# Changing a nanobody against a ChrR-like cupin

The starting design is a nanobody (VHH) that sits against a ChrR-like cupin domain-containing protein from Pseudomonadota, using its three CDR loops and part of its framework. Every structure and binding outcome here is computed rather than measured.

Target sequence: MMTAIDRQHSGSHRIDTTLNDWQETGSPGFWMKPIFKDSQTGVSTALMKIDPGAYTPDHAHDQLEEIYVLDGDFYDAEHSYGPGHYCQRAIGAMHEAGSKGGCTMLLMYRR

Starting nanobody: QVQLVESGGGLVQPGRSLRLSCAASGYSLSRRIIAWYRQAPGKQRELVASISSKGTTYYADSVKGRFTISRDNGKNTVYLQMNSLKPEDTAVYYCNVFALWYWGQGTQVTVSS

Computed backbone of the complex, before any changes:
């Protein structure tokens, strides 16, 4: 199983996420690589990959969600996001997501 | 913080049924995508089934037609009904919230004659 950086680490840390395997999520065609996780606060950082044509219906999170697109495009009900675009979802905001051509993004949960 | 507890596993003969439960405390499941995974010894964890906030379900091909995922928001619980169990279903079963990468102890299911 992929090992994420723990909040209790000190100093500077480097990982090469290209060496980690993508992990299948509960949404078909959505894959994750955890990078950092703080189980006490729920703060986390991961990569997410969306396969071409994948779609996940409305869901919500109990944390502020931030998304920064690295490659490809994804959409929700209101917008399309490409490389360099940023999406912020308020705590509890229902949202869907999909990608026509595939997408890789940085996914972050904050307090 | 999210704490999910799996239960309902056991030792059963092939062809029998079990119902697994995924319960949360301190965290509402009603608007979440919840998934069941399983991991057999020496194998990678694999997705078994998932259910969206609106009740849309997904099943891995290996369990489709035999397993049913459901949710009871009043009890804050997601269930996996496992029918027609086969020896290859033997594994530790885990539940997980989409995008929240937390793994509990799981519940052991053993199917053997």
């Amino acid at each position: 199983m992929m090992t994420a950086i723990d909040r209790q680490h000190s100093g500077s840390h480097r990982i090469d996420t290209t060496l980690n395997d993508w992990q299948e999520t509960g949404s078909p065609g959505f894959w994750m690589k955890p990078i950092f996780k703080d189980s006490q606060t729920g703060v986390s950082t991961a990569l997410m990959k969306i396969d071409p044509g994948a779609y996940t219906p409305d869901h919500a999170h109990d944390q502020l969600e931030e998304i920064y697109v690295l490659d490809g495009d994804f959409y929700d009900a209101e917008h399309s996001y490409g490389p360099g675009h940023y999406c912020q979802r308020a705590i509890g905001a229902m949202h869907e997501a999909g990608s026509k051509g595939g997408c890789t993004m940085l996914l972050m949960y904050r307090r | 913080q999210v704490q999910l507890v799996e239960s309902g596993g056991g030792l059963v003969q092939p062809g029998r049924s079990l119902r697994l439960s995924c319960a949360a405390s301190g965290y509402s499941l009603s608007r979440r995508i919840i998934a069941w995974y399983r991991q057999a010894p020496g194998k990678q964890r694999e997705l078994v089934a998932s259910i969206s906030s609106k009740g849309t379900t997904y099943y891995a091909d290996s369990v489709k037609g035999r397993f049913t995922i459901s949710r009871d928001n009043g009890k804050n619980t997601v269930y996996l009904q496992m029918n027609s169990l086969k020896p290859e279903d033997t594994a530790v079963y885990y539940c997980n919230v989409f995008a929240l990468w937390y793994w509990g102890q799981g519940t052991q299911v053993t199917v053997s004659s």

Numbering runs sequentially along each chain, not by an antibody scheme. CDR1 lies along target H59 to D62, while CDR2 meets target G26, P28 and D58. Framework Y37 and L47 hold the target loop from E24 to G26. CDR3 reaches the strands, with F98 against target F30 and M48, A99 against target Y109, and W101 over target M32 and P34.

Each candidate is made from the incumbent, the best design so far, and compared with it.

## 1. Y27N

What does a smaller, polar residue do at binder position 27?

Y27N is predicted to impair binding. Asparagine keeps tyrosine's contact with target D62 and adds a hydrogen bond, but binder L47 and W101 lose packing on target T25 and Q23, respectively. These mixed shifts offer no clear cause.

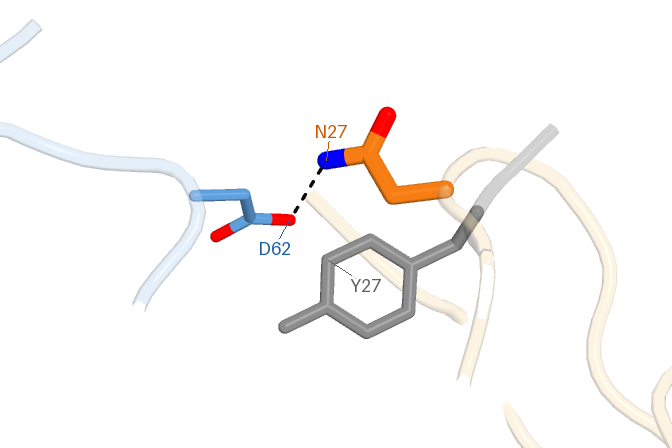
Y27N beside target D62, with the old side chain gray, the new one orange and the target blue. Dashes in these pictures mark polar contacts in a single prediction; a bond that most other predictions lack is treated as absent in the text.

## 2. S52A

What follows from removing the hydroxyl of binder S52?

S52A gives a predicted loss. Alanine rests on target P57, which serine only grazes, so the local contact does not explain the result. The starting design remains the incumbent.

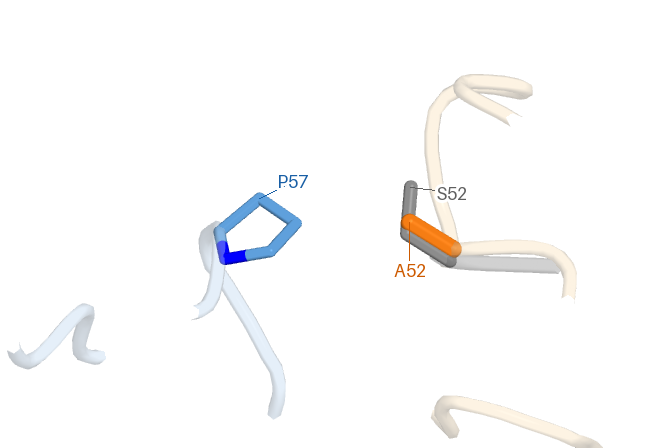
S52A next to target P57.

## 3. Y27N/A99L

How does Y27N fare alongside a larger residue in CDR3?

Y27N/A99L is predicted to bind more tightly and becomes the incumbent. Binder N27 again hydrogen-bonds to target D62. Where A99 reaches only target Y109, leucine also meets target T25, M32, M48 and L107. Since Y27N alone is unfavorable, the credit goes to A99L, which probably fills a largely nonpolar space that alanine leaves open.

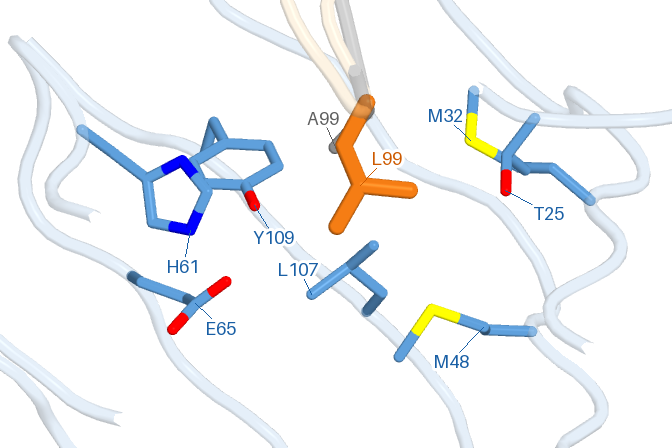
A99L among target T25, M32, M48, L107 and Y109.

## 4. R32F/I33P

What happens with phenylalanine and proline in CDR1?

R32F/I33P brings a large predicted loss, with no reliable placement on the target. In the incumbent, R32 forms a salt bridge with target D62, and I33 lies against target H59. Phenylalanine lacks the charge and proline constrains the backbone, so either could contribute.

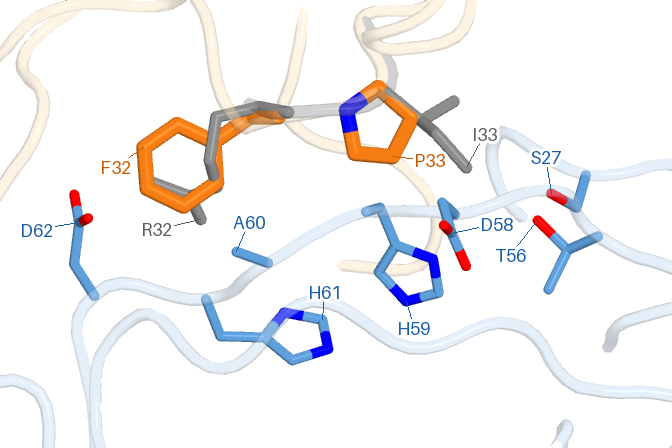
R32F/I33P laid onto the incumbent's pose, near target H59, A60, H61 and D62.

## 5. I33H/F98W

How do histidine and tryptophan suit the region around target H59?

I33H/F98W is predicted to destabilize the complex severely, leaving its arrangement uncertain. Binder I33 and F98 both touch target H59, and F98 also fits against target T25 to S27, F30 and T56. Extra polarity or bulk may upset this fit.

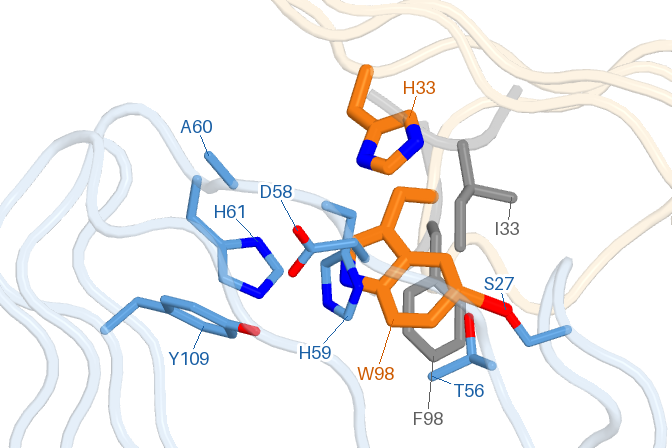
I33H/F98W near target S27, T56 and H59.

## 6. Y58R

What is the effect of a positive charge at binder position 58?

Y58R is predicted to bind far more weakly, and no trustworthy complex emerges. The incumbent's tyrosine rests on target P28. Aromatic rings pair well with proline, and flexible arginine is probably a poor substitute.

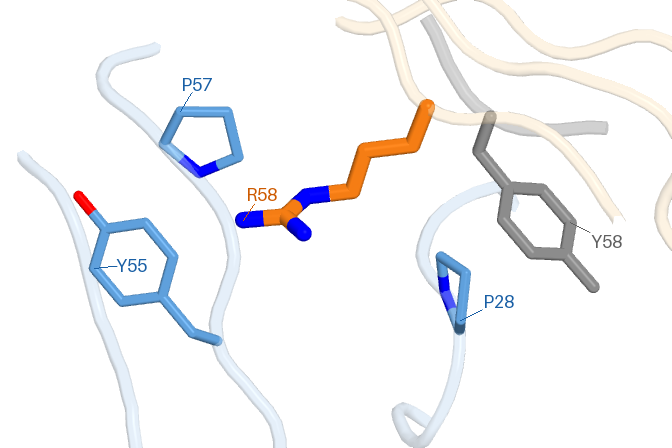
Y58R with target P28, Y55 and P57.

## 7. R32E/I33F

What comes of a charge reversal beside a new aromatic ring?

R32E/I33F causes a steep predicted loss, without a dependable binding geometry. Glutamate could repel target D62, which arginine attracts, while phenylalanine could crowd target H59. The pair cannot separate these effects.

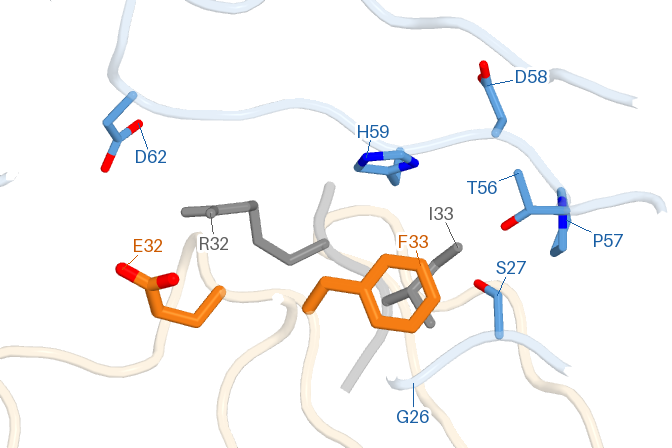
R32E/I33F near target P57, H59 and D62.

## 8. N27Y/F98L

What if CDR1 regains its tyrosine while CDR3 trades a ring for leucine?

N27Y/F98L is predicted to impair binding greatly, and the nanobody's position becomes unclear. Binder Y27 is compatible with the starting complex, so suspicion falls on losing the ring between target F30 and H59, although F98L is not tested alone.

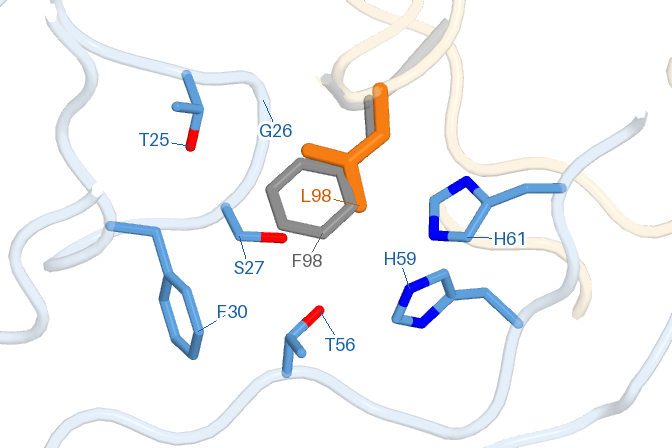
F98L among target T25, S27, F30 and H59.

## 9. W101L

How does leucine compare with tryptophan at binder position 101?

W101L yields a predicted gain and is carried forward. Leucine keeps contact with target M32 and P34, gives up target Q23, and reaches target K37 and S44. The smaller, branched side chain may sit more comfortably against these strands.

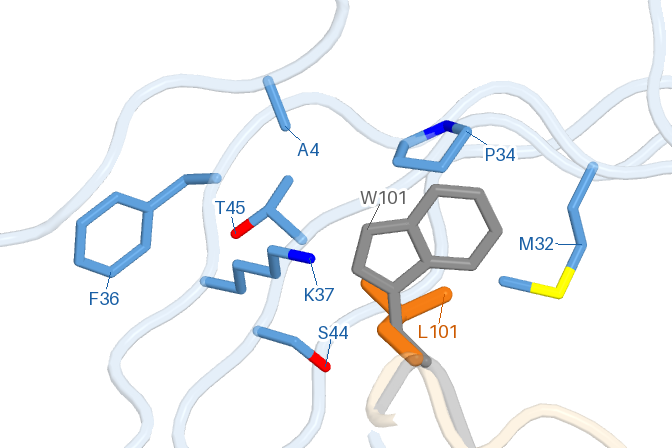
W101L beside target M32, P34, K37 and S44.

## 10. I33S/Y102Q

What do smaller, polar residues do at binder positions 33 and 102?

I33S/Y102Q produces a large predicted loss, with no credible docking. The incumbent's I33 touches target P57 and H59. Its Y102 lies along target K37 to S39 and G42, hydrogen-bonding to the backbone of target D38 and V43. Both replacements probably sacrifice packing surface.

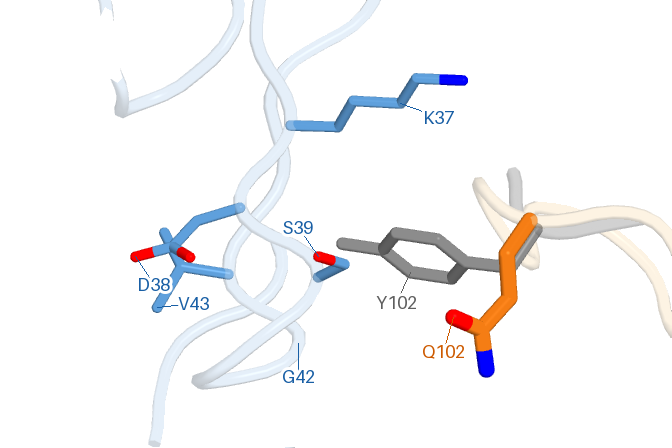
Y102Q laid onto the incumbent's pose, near target K37, D38, S39, G42 and V43.

## 11. I33L/F98N

How does the target receive leucine and asparagine around its H59?

I33L/F98N is predicted to bind much more weakly, and its contacts cannot be assigned reliably. Leucine shifts the branch point of binder I33, while asparagine replaces the broad ring of binder F98 with a small amide. The latter is chemically more drastic, but either may matter.

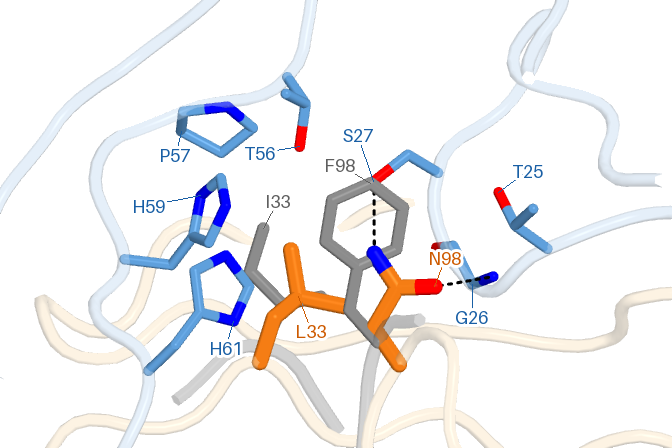
I33L/F98N near target S27, T56, P57 and H59.

## 12. L101G/Y102W

What results from shrinking one CDR3 residue and enlarging its neighbor?

L101G/Y102W is predicted to destabilize the complex strongly, leaving no well-defined binding mode. Glycine has no side chain to cover target M32 and P34, and tryptophan may not reproduce tyrosine's hydrogen bonds to the target backbone.

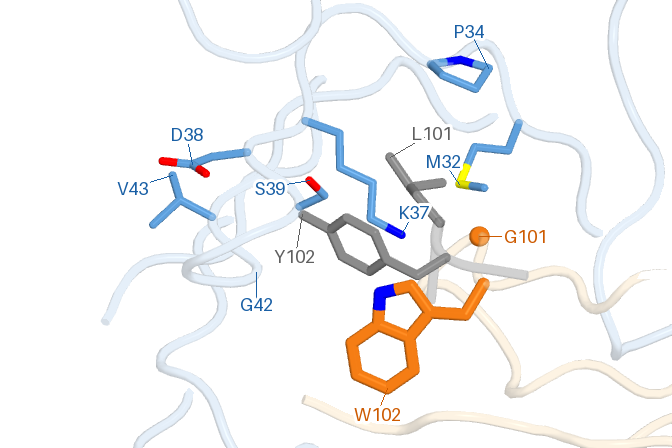
L101G/Y102W with target M32, P34, K37 and D38.

## 13. Y58G

What happens without a side chain at binder position 58?

Y58G gives a large predicted loss. The contact with target P28 disappears, and binder L47 stops touching target G26. Together with Y58R, this suggests that the tyrosine against proline is an important anchor.

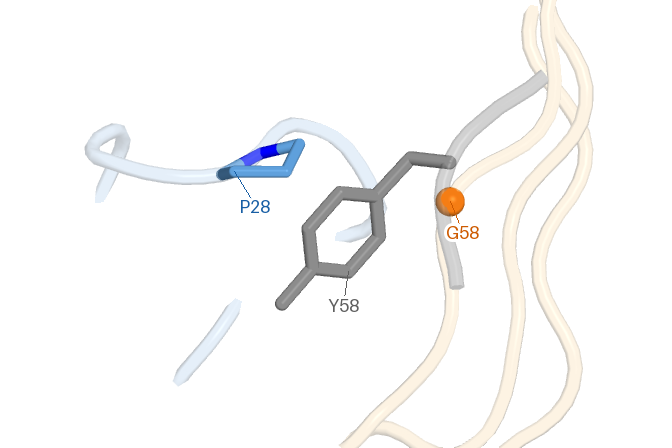
Y58G beside target P28.

## 14. R32S/S52A

How does S52A fare when binder R32 also becomes serine?

R32S/S52A is predicted to improve binding and becomes the incumbent. Position 52 touches target P57 before and after. Serine at 32 only brushes target A60, giving up arginine's hydrogen bond there, its packing on target H61 and its salt bridge to target D62.

The contacts do not explain the gain. S52A alone is unfavorable in the starting design, which hints at R32S, but the backgrounds differ.

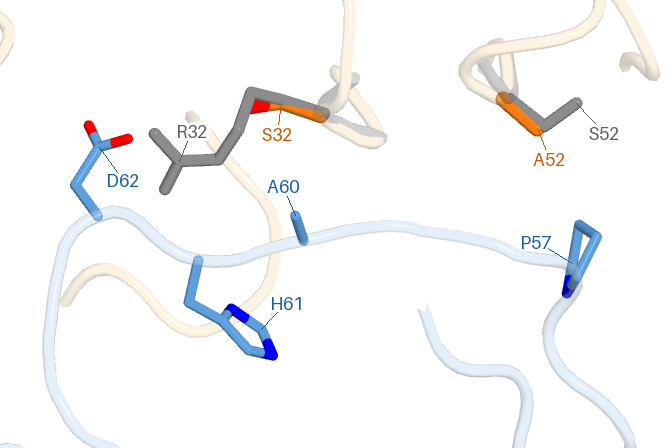
R32S/S52A near target P57, A60, H61 and D62.

## 15. R31L/Y58I

What do branched, nonpolar residues do at binder positions 31 and 58?

R31L/Y58I leads to a heavy predicted loss. Leucine preserves arginine's backbone hydrogen bond with target A60 and its packing on target A60 and M94. Isoleucine loses hold of target P28, making it the likelier cause. A new salt bridge from binder K54 to target D58 does not compensate.

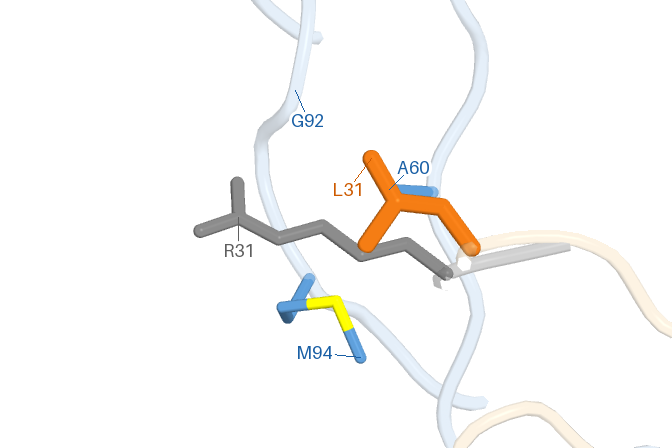
R31L with target A60, G92 and M94.

## 16. N27Y/I34V

What if tyrosine returns to binder position 27 while I34 is shortened?

N27Y/I34V is predicted to bind more weakly. Tyrosine still touches target D62, now hydrogen-bonding to its backbone, and neither residue at 34 steadily contacts the target. Binder A52 leaves target P57, and binder L47 trades packing on target E24 for P28. Either change could lie behind these shifts.

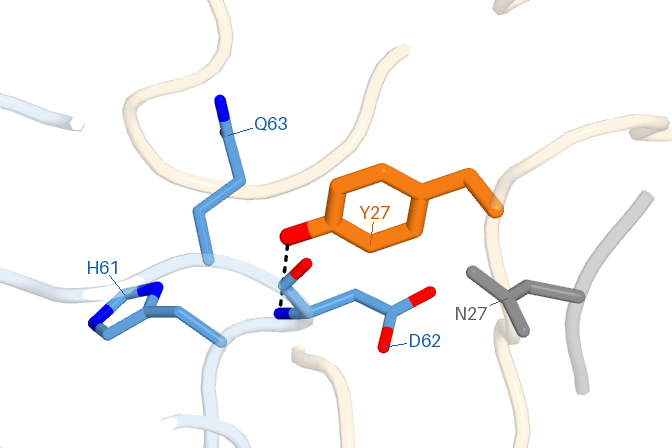
N27Y beside target H61, D62 and Q63.

## 17. R31F/Y58I

How does Y58I fare with an aromatic residue at binder position 31?

R31F/Y58I is predicted to impair binding sharply. Phenylalanine keeps the backbone bond to target A60 but packs only against target M94, and binder Y102 loses its hydrogen bond to target D38. Isoleucine does reach target P28 here, so that contact alone does not rescue the pair.

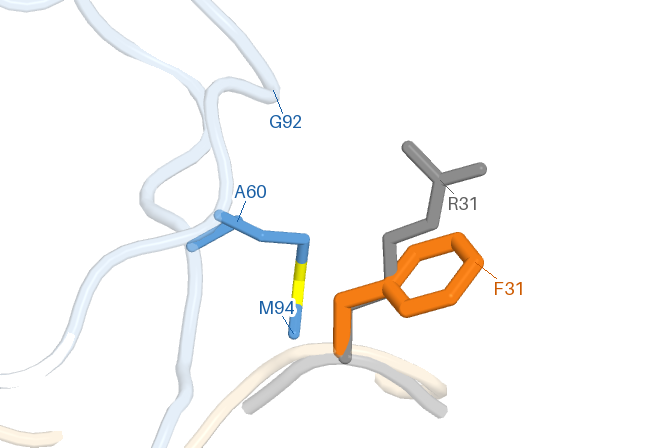
R31F with target A60, G92 and M94.

## 18. A52T/Y58R

What do threonine and arginine do opposite the target prolines facing CDR2?

A52T/Y58R gives a predicted loss, and the incumbent stays. The contacts with target P57 and P28 persist, but binder L47 leaves target G26 and binder L101 leaves target K37. Arginine may again fit less well than tyrosine, though threonine's share is unknown.

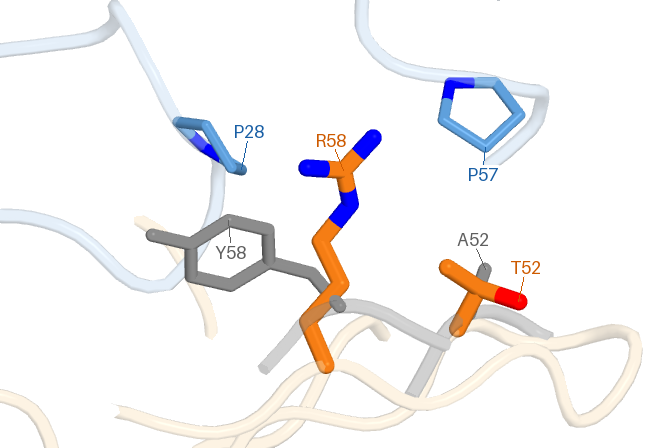
A52T/Y58R beside target P28 and P57.

## What this target wants from a binder

The best design is candidate 14, which carries Y27N/R32S/S52A/A99L/W101L. It has a confidently modelled interface and is predicted to bind far more tightly than the start.

Final nanobody: QVQLVESGGGLVQPGRSLRLSCAASGNSLSRSIIAWYRQAPGKQRELVASIASKGTTYYADSVKGRFTISRDNGKNTVYLQMNSLKPEDTAVYYCNVFLLLYWGQGTQVTVSS

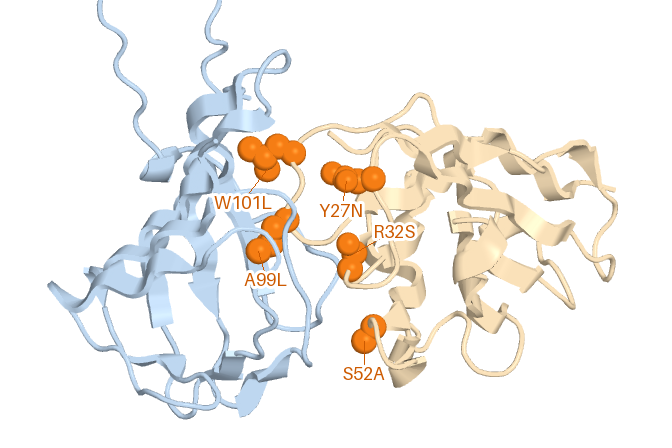
The final complex, with the target pale blue, the binder pale orange and side chains that differ from the start as orange spheres.

The predictions favor leucines at binder positions 99 and 101, the first against target M32, M48, L107 and Y109, the second over target M32 and P34. They also favor keeping binder Y58 against target P28. These preferences have the most direct support.

Paired changes suggest retaining aromatic F98 and branched I33 around target H59, and Y102 along target K37 to S39. The best model has small residues at binder positions 27, 32 and 52, though none is shown to help alone, and it does without the salt bridge to target D62. Binder R31, Y37, S50 and S53 supply hydrogen bonds to the target backbone.

The predictions argue against glycine, arginine or isoleucine at binder position 58, and against combinations that disturb I33, F98 or Y102. Overall, they favor nonpolar side chains of the right shape, and an added hydrogen bond or salt bridge does not guarantee a predicted gain.